The target is a bacterial YjbQ family protein.

Target sequence: MKVHHARIAVRTRGRGFTEVTGEVAAAVAASGVRDGLAVLFSTHTSCSLCIQENADPSARRDMERFLEDLAPEGDPRWTHTAEGPEDSPSHLRSLVTRTSETVPVVAGALALGTWQGIFLCEHRARPRERTLLLTVTGV

Starting binder sequence: NRRVLPDGSEEFDAVETLKSGQEAPFRVTVYFGPDAKDPSRMVPKRRLFFNEDGRLIVESLHVD

Predicted complex (target, then binder):
Amino acid sequence: MKVHHARIAVRTRGRGFTEVTGEVAAAVAASGVRDGLAVLFSTHTSCSLCIQENADPSARRDMERFLEDLAPEGDPRWTHTAEGPEDSPSHLRSLVTRTSETVPVVAGALALGTWQGIFLCEHRARPRERTLLLTVTGV
Amino acid sequence: NRRVLPDGSEEFDAVETLKSGQEAPFRVTVYFGPDAKDPSRMVPKRRLFFNEDGRLIVESLHVD
């Protein structure tokens, strides 16, 4: 049984989706794990994770528009305002996405479908430096 | 294309190819240290992955 840890650094361009599939795959390959689990974890509460369609950019644009409509900045419904008008929306958007994603490792590779990508969802307006933690465990 | 750097680490280029056919290129630096079971042997302990812009994007650690 092997346990392998990695840290993935992501620079985001503000609200949107940044694909990290390649980075995770590289860490899985370096782990030497053939059959097991890859667990990706976001260390922030104002960004999150999802596994989504990776072929057409319009799908990601639609998802960002959906999140904007769901948790608009400055909406009077949000009463947590001490840290500014974008803080509560960023947490609300994180609530409907994932803090962690688990992907099986089979025959030394992530068991993603052809059209599945792993994405970091940035909910802050300005570019940010984000850290993801990855644990790969198995045989 | 593997080369030894002055500090004893090794550097090489690698590409991860995804099921979609998408390729993710990296430059990898491997740092070696004593093997826990045989300290006279030097084994990989840490890998740093850099993107095409030279930015560190993955740091991976071996756990014995």
């Amino acid at each position: 049984m092997k346990v392998h840890h990695a840290r993935i650094a992501v620079r985001t361009r503000g609200r949107g989706f940044t694909e990290v599939t390649g980075e995770v795959a590289a860490a899985v390959a370096a782990s030497g794990v053939r059959d097991g689990l890859a667990v990706l974890f976001s260390t922030h509460t104002s960004c999150s994770l999802c596994i989504q369609e990776n072929a057409d950019p319009s799908a990601r644009r639609d998802m960002e528009r959906f999140l904007e409509d769901l948790a608009p900045e400055g909406d009077p419904r949000w009463t947590h305002t001490a840290e500014g008008p974008e803080d509560s929306p960023s947490h609300l958007r994180s609530l409907v996405t994932r803090t962690s994603e688990t992907v099986p490792v089979v025959a030394g590779a992530l068991a993603l479908g052809t059209w599945q990508g792993i994405f970091l969802c940035e909910h802050r307006a300005r570019p940010r430096e984000r850290t993801l933690l990855l644990t790969v465990t198995g045989v | 294309n593997r080369r030894v750097l002055p500090d004893g680490s090794e550097e090489f280029d690698a590409v991860e190819t995804l099921k979609s056919g998408q390729e993710a290129p990296f430059r990898v630096t491997v740092y070696f240290g004593p093997d826990a079971k045989d300290p006279s042997r030097m084994v990989p302990k840490r890998r740093l992955f850099f993107n095409e812009d030279g930015r560190l994007i993955v740091e991976s650690l071996h756990v014995d």

All structures and binding effects described here were computed, and none was measured.

The first variant changed binder phenylalanine 49, which rested against Ala26 in a target helix, to glutamine. Predicted binding was greatly reduced, and no reliable bound arrangement emerged. A polar amide was probably a poor substitute for a ring covering the alanine's methyl group. The starting design remained the template, the design on which further mutations were made.

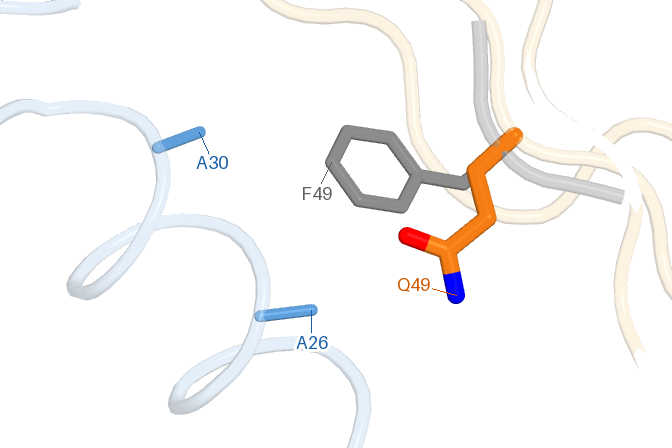
Phenylalanine 49 to glutamine near target Ala26 and Ala30, with the old side chain gray, the new one orange and target residues blue. Dashes in these pictures mark polar contacts in a single prediction; the description keeps to bonds found in a majority of the models.

Three mutations were combined in the binder's fifth strand: glutamate 59 to proline, leucine 61 to phenylalanine and histidine 62 to tryptophan. Glu59 and Leu61 had formed backbone hydrogen bonds with target Arg7 and His5, respectively, while His62 touched target His4. The variant ranked far worse and could not be placed confidently. Proline lacks the backbone NH used in strand pairing, making it a plausible culprit, though it was not tested alone.

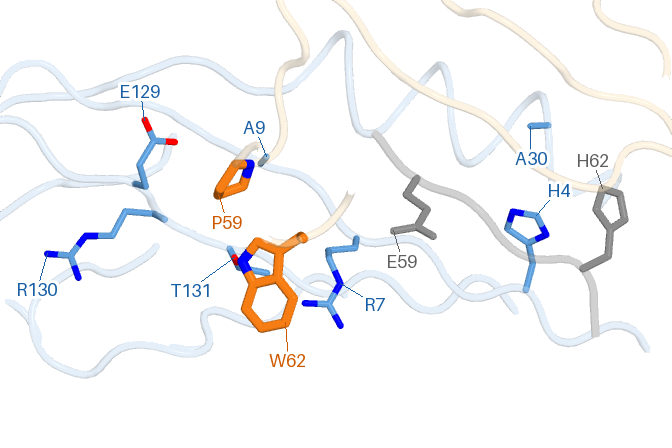
Glutamate 59 to proline and histidine 62 to tryptophan, overlaid on the template's pose near target His4 and Arg7.

Glutamate 59, the backbone partner of target Arg7, was next changed alone to phenylalanine. A large predicted loss followed, leaving the binding mode uncertain. Phenylalanine can still pair through its backbone, so the side chain seemed to matter too.

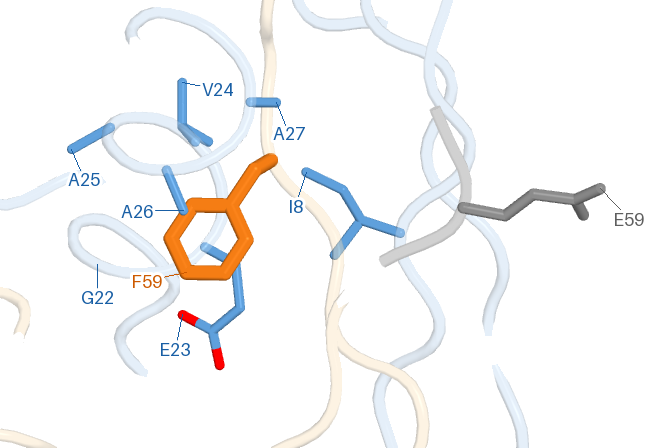
Glutamate 59 to phenylalanine, overlaid on the template's pose with target Ile8, Glu23 and Ala26.

Another variant combined lysine 19 to tryptophan, glutamine 22 to arginine and valine 58 to tyrosine. Lys19 had hydrogen-bonded to the backbone of target Leu112, Gln22 grazed target Glu19, and Val58 sat against target Ile8 and Glu23. It underperformed badly in silico and gave no convincing complex. Crowding at position 58 or loss of the lysine's bond could have been responsible.

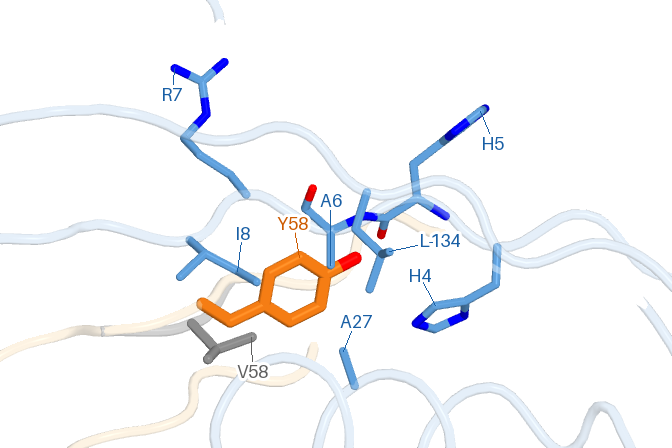
Valine 58 to tyrosine, overlaid on the template's pose near target Ala6, Ile8 and Ala27.

Leucine 56, a binder loop residue in marginal contact with target Ala9, was changed to tyrosine. This variant was expected to be a much weaker binder, and its position on the target was unresolved. The leucine's faint contact did not explain so large an effect.

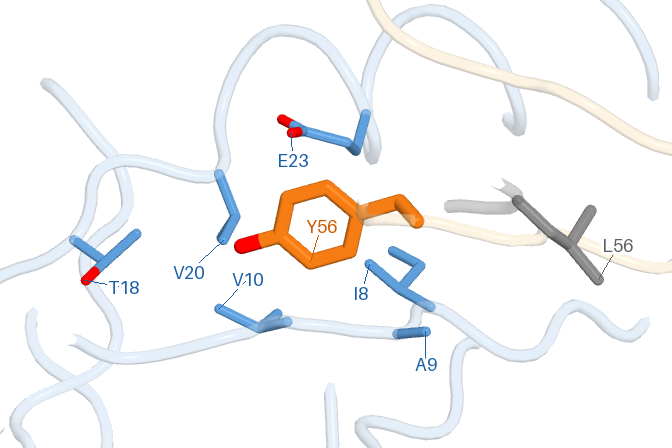
Leucine 56 to tyrosine, overlaid on the template's pose near target Ala9 and Val10.

In the same loop, arginine 55, which lay against the likewise positive target Arg11, was changed to methionine. Predicted binding was essentially unchanged. Methionine kept the contact, and binder Ser60 gained a hydrogen bond to target His4. The charge repulsion had apparently cost little, and the mutation was not retained.

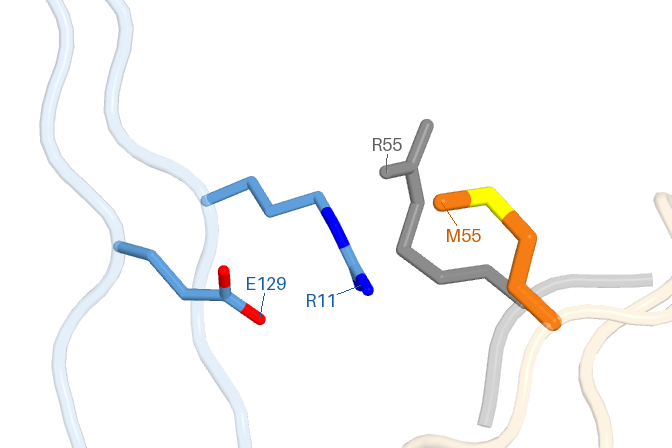
Arginine 55 to methionine beside target Arg11 and Glu129.

Arginine 47, which touched target Ala30 from the binder's fourth strand, was changed to phenylalanine. Predicted binding improved, and this variant became the template. The ring reached both Ala30 and His4 of the target, while binder Phe49 gained contact with that alanine and Val63 with target His5. Better nonpolar coverage of the helix probably outweighed the loss of a hydrogen bond between the Leu61 backbone and target His4.

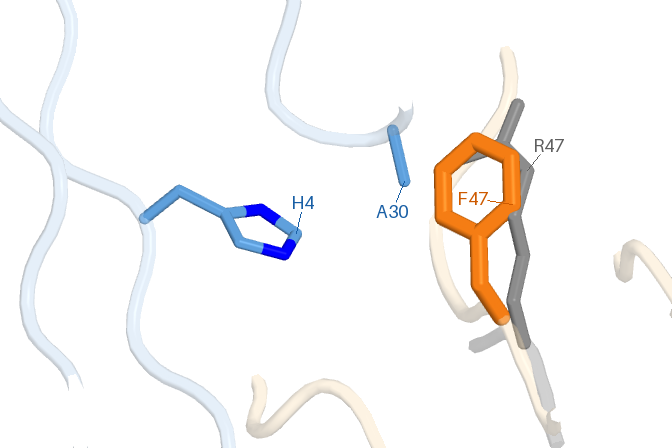
Arginine 47 to phenylalanine beside target His4 and Ala30.

Next came leucine 61 to tryptophan, at a position that paired with target His5 and touched both His5 and Ala6. The result was a large predicted gain, and Trp61 was carried forward. It preserved the pairing, extended its contacts to target Arg7 and recovered the backbone bond to target His4. Binder Ser60 and His62 also gained contacts. The broad indole ring likely covered more of the target strand and steadied its neighbors.

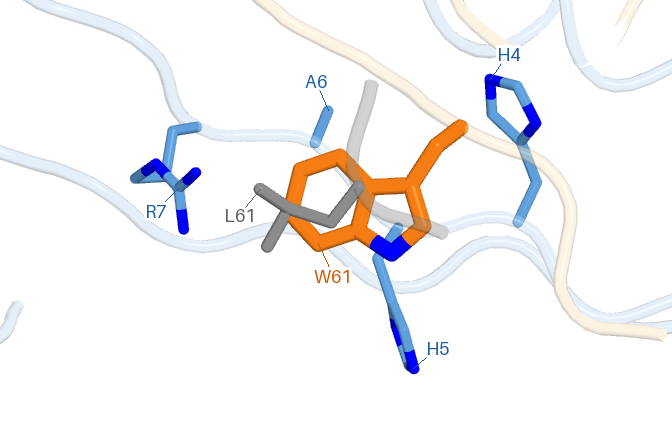
Leucine 61 to tryptophan along target His4, His5, Ala6 and Arg7.

In this template, glutamate 59 formed a salt bridge as well as a backbone bond with target Arg7. Changing it to glycine sharply reduced predicted binding, and no trustworthy pose was found. Glycine removes the charge and makes a strand more flexible, either of which could have undermined the pairing.

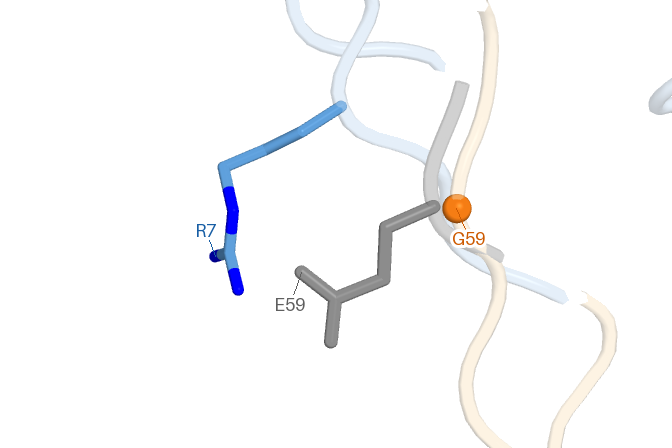
Glutamate 59 to glycine, overlaid on the template's pose beside target Arg7.

Phenylalanine 26 to tyrosine, phenylalanine 47 to asparagine and tryptophan 61 to glutamine were tried together. On the target, the first ring had covered Gly22, Glu23 and Ala26, the second His4 and Ala30, and the third His5 through Arg7. The combination ranked worse. Tyr26 retained only the alanine contact, Asn47 scarcely reached its partners, and Gln61 kept only its backbone bonds. Together, these changes suggested that strand pairing needed support from side-chain packing.

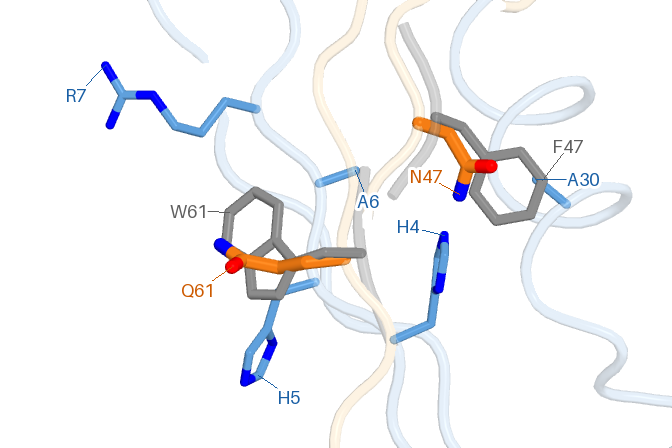
Tryptophan 61 to glutamine and phenylalanine 47 to asparagine, with target His4 through Arg7 and Ala30.

In the binder's second strand, leucine 18, which leaned on target Thr21, was changed to valine. This produced a predicted loss. Valine still touched the threonine, so the contacts offered no clear explanation, although a shorter side chain may have fitted less snugly.

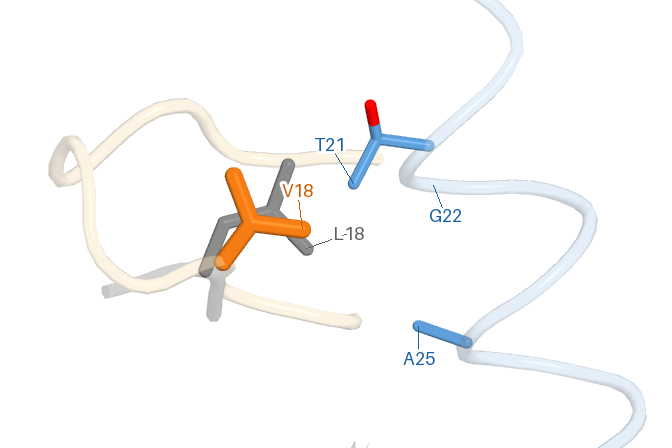
Leucine 18 to valine near target Thr21, Gly22 and Ala25.

Glutamine 22, lightly touching target Glu19 from the third strand, was changed to isoleucine. The variant ranked about level with the template and was set aside. Isoleucine made no lasting target contact, and binder Ala24 lost touch with target Gly22. The glutamine had probably contributed little.

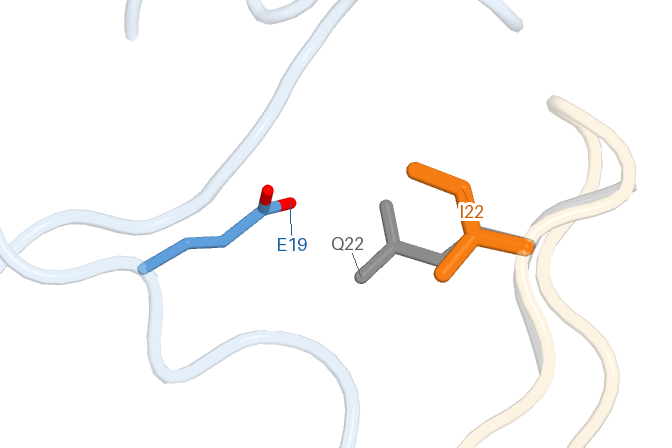
Glutamine 22 to isoleucine near target Glu19.

Histidine 62 to tryptophan was then tested alone. The histidine had hydrogen-bonded to target His4 and nestled against His4 and Ser31. Predicted binding was reduced. Tryptophan kept the packing and bonded to the Ser31 backbone, but target His4 lost both that histidine's hydrogen bond and its contact with binder Phe47. The smaller ring seemed better suited to this cluster.

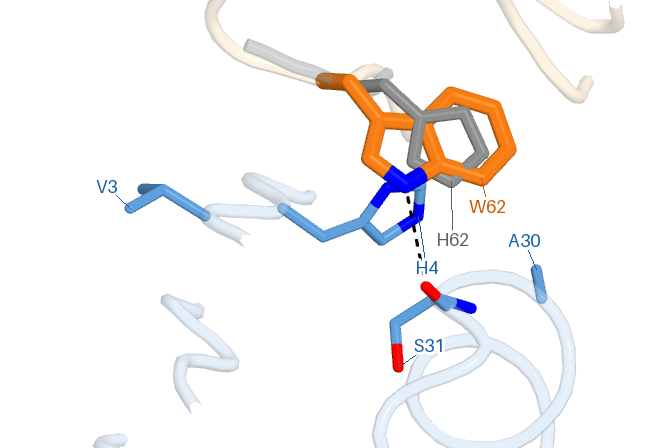
Histidine 62 to tryptophan among target His4, Ala30 and Ser31.

Valine 58, lying against Ile8 of the target strand and Glu23 of the target helix, was changed to leucine. Predicted binding held steady, and valine stayed. Leucine exchanged Ile8 for target Ala26 and Ala27, while target Ala30 gained a backbone bond from binder His62 and lost contact with binder Phe49. These trades may have cancelled out.

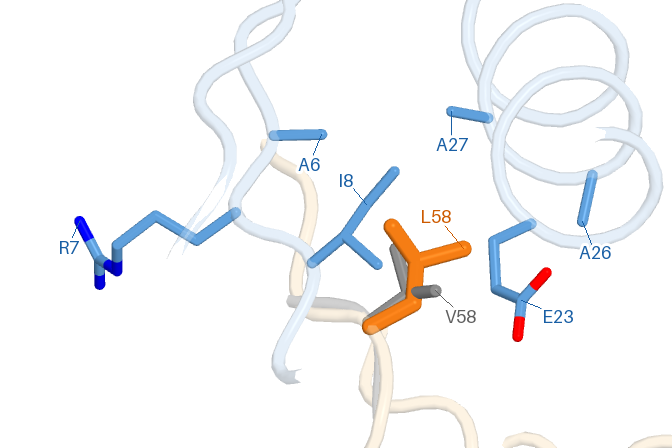
Valine 58 to leucine among target Ile8, Glu23, Ala26 and Ala27.

Valine 58 to leucine was tried again with phenylalanine 26 to tyrosine and glutamate 59 to aspartate. Val58 and Phe26 had both touched target Glu23, and Glu59 had engaged target Arg7. This set underperformed the template in silico. Tyr26 hydrogen-bonded to the target helix backbone but packed less widely, and Leu58 shifted to target Ala26 and Ala27. Asp59 kept the strand pairing without the salt bridge, perhaps because it was too short, though the blame could not be assigned to one mutation.

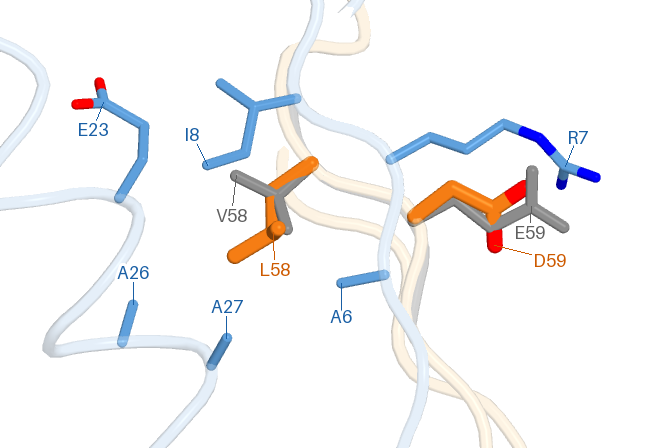
Valine 58 to leucine and glutamate 59 to aspartate near target Arg7, Ala26 and Ala27.

The next variant joined glutamate 16 to tyrosine, glutamine 22 to arginine and isoleucine 57 to valine. Glu16 had rested on target Ala25 and Ala26, Gln22 skimmed target Glu19, and Ile57 paired with target Ala9 while touching Glu23. The variant outperformed the template in silico, and all three mutations were kept. Tyr16 covered target Ala26 and Ala29, Arg22 formed a salt bridge with Glu19, and Val57 preserved the isoleucine's contacts. Both the ring and the charge pair plausibly helped, but neither was isolated.

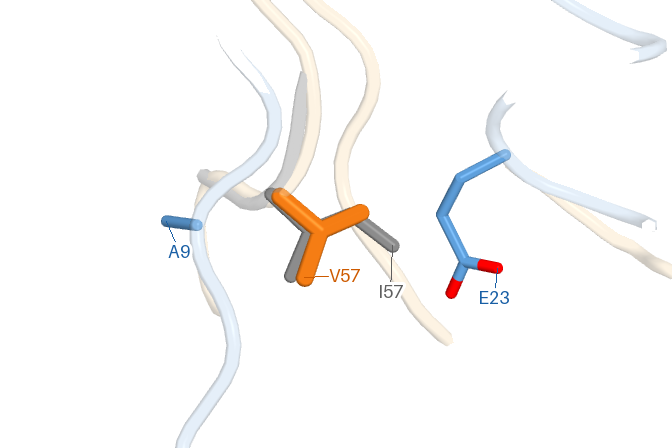
Isoleucine 57 to valine beside target Ala9 and Glu23.

Tyrosine 16, now over target Ala26 and Ala29, was changed to methionine. There was no appreciable change in predicted binding, so tyrosine remained. Methionine reached both alanines plus target Ala25, while binder Ala24 slipped off target Gly22. This patch appeared to accept a flexible nonpolar chain about as readily as a ring.

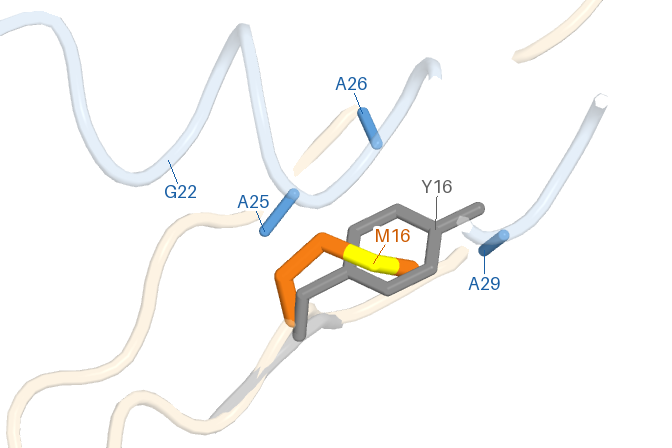
Tyrosine 16 to methionine near target Ala25, Ala26 and Ala29.

Serine 60 to methionine, tryptophan 61 to asparagine and histidine 62 to leucine were made together. All three original residues had hydrogen-bonded to target His4, with Trp61 doing so through its backbone while covering target His5 through Arg7. The variant was expected to be a weaker binder. Met60 reached additional target residues, Ala27, Ala30 and Ser31, and the binder's Val63 backbone bonded to His4. Those additions apparently did not compensate for losing the original hydrogen bonds and the indole's packing.

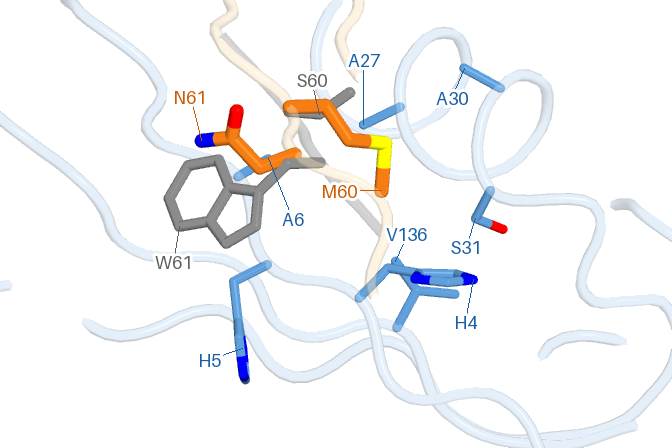
Serine 60 to methionine and tryptophan 61 to asparagine near target His4, His5, Ala6 and Ala30.

Tyrosine 16 to tryptophan was combined with alanine 24 to leucine and valine 57 to tryptophan. Their target partners had been Ala26 and Ala29 for Tyr16, Gly22 for Ala24, and Ala9 and Glu23 for Val57. Predicted binding was strongly reduced. Trp16 shifted from Ala26 to target Ala25, and the other two kept their partners. However, binder Leu18 and Phe26 both lost target Gly22, and Phe26 also lost Glu23. The combined bulk may have propped the binder's sheet away from the helix.

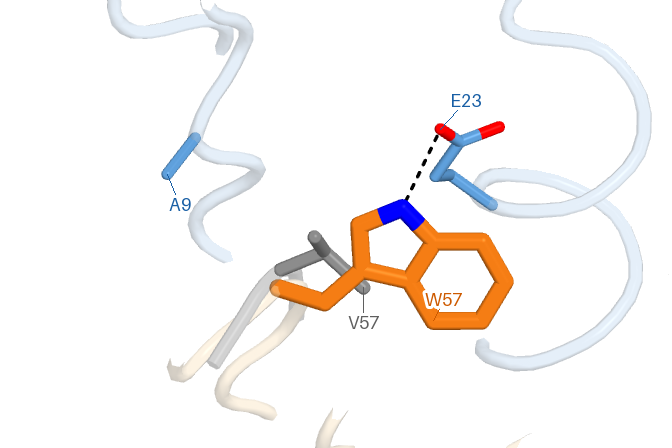
Valine 57 to tryptophan beside target Ala9 and Glu23.

The best design overall carried glutamate 16 to tyrosine, glutamine 22 to arginine, arginine 47 to phenylalanine, isoleucine 57 to valine and leucine 61 to tryptophan. It ranked far better than the start, and its interface was predicted with confidence.

Final binder sequence: NRRVLPDGSEEFDAVYTLKSGREAPFRVTVYFGPDAKDPSRMVPKRFLFFNEDGRLVVESWHVD

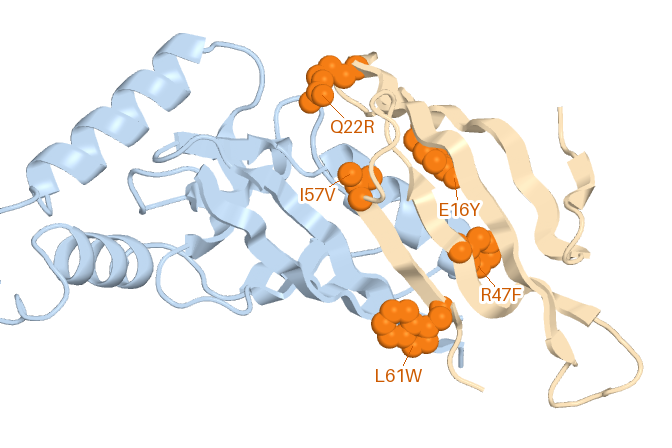
The whole final complex, with the target pale blue, the binder pale orange and side chains that differ from the start as orange spheres.

Against this target, the predictions favored a binder strand whose positions 57, 59, 61 and 63 paired through the backbone with target Ala9, Arg7, His5 and Val3. Along it, they preferred tryptophan at 61 to cover the target strand, glutamate at 59 to reach Arg7, and Ser60 and His62 to hydrogen-bond with target His4. Modest aliphatic residues suited positions 57 and 58.

Over the target's alanine-rich helix, the predictions favored largely nonpolar binder side chains: phenylalanine at 26, 47 and 49, leucine at 18, and tyrosine or methionine at 16. Arginine at binder position 22 complemented target Glu19, although support for it, as for Phe26 and Ser60, came only from combined mutations. The predictions argued against replacing Glu59, exchanging the interface rings for polar amides, shortening Leu18, placing tyrosine at 56 or tryptophan at 62, and enlarging positions 16, 24 and 57 together.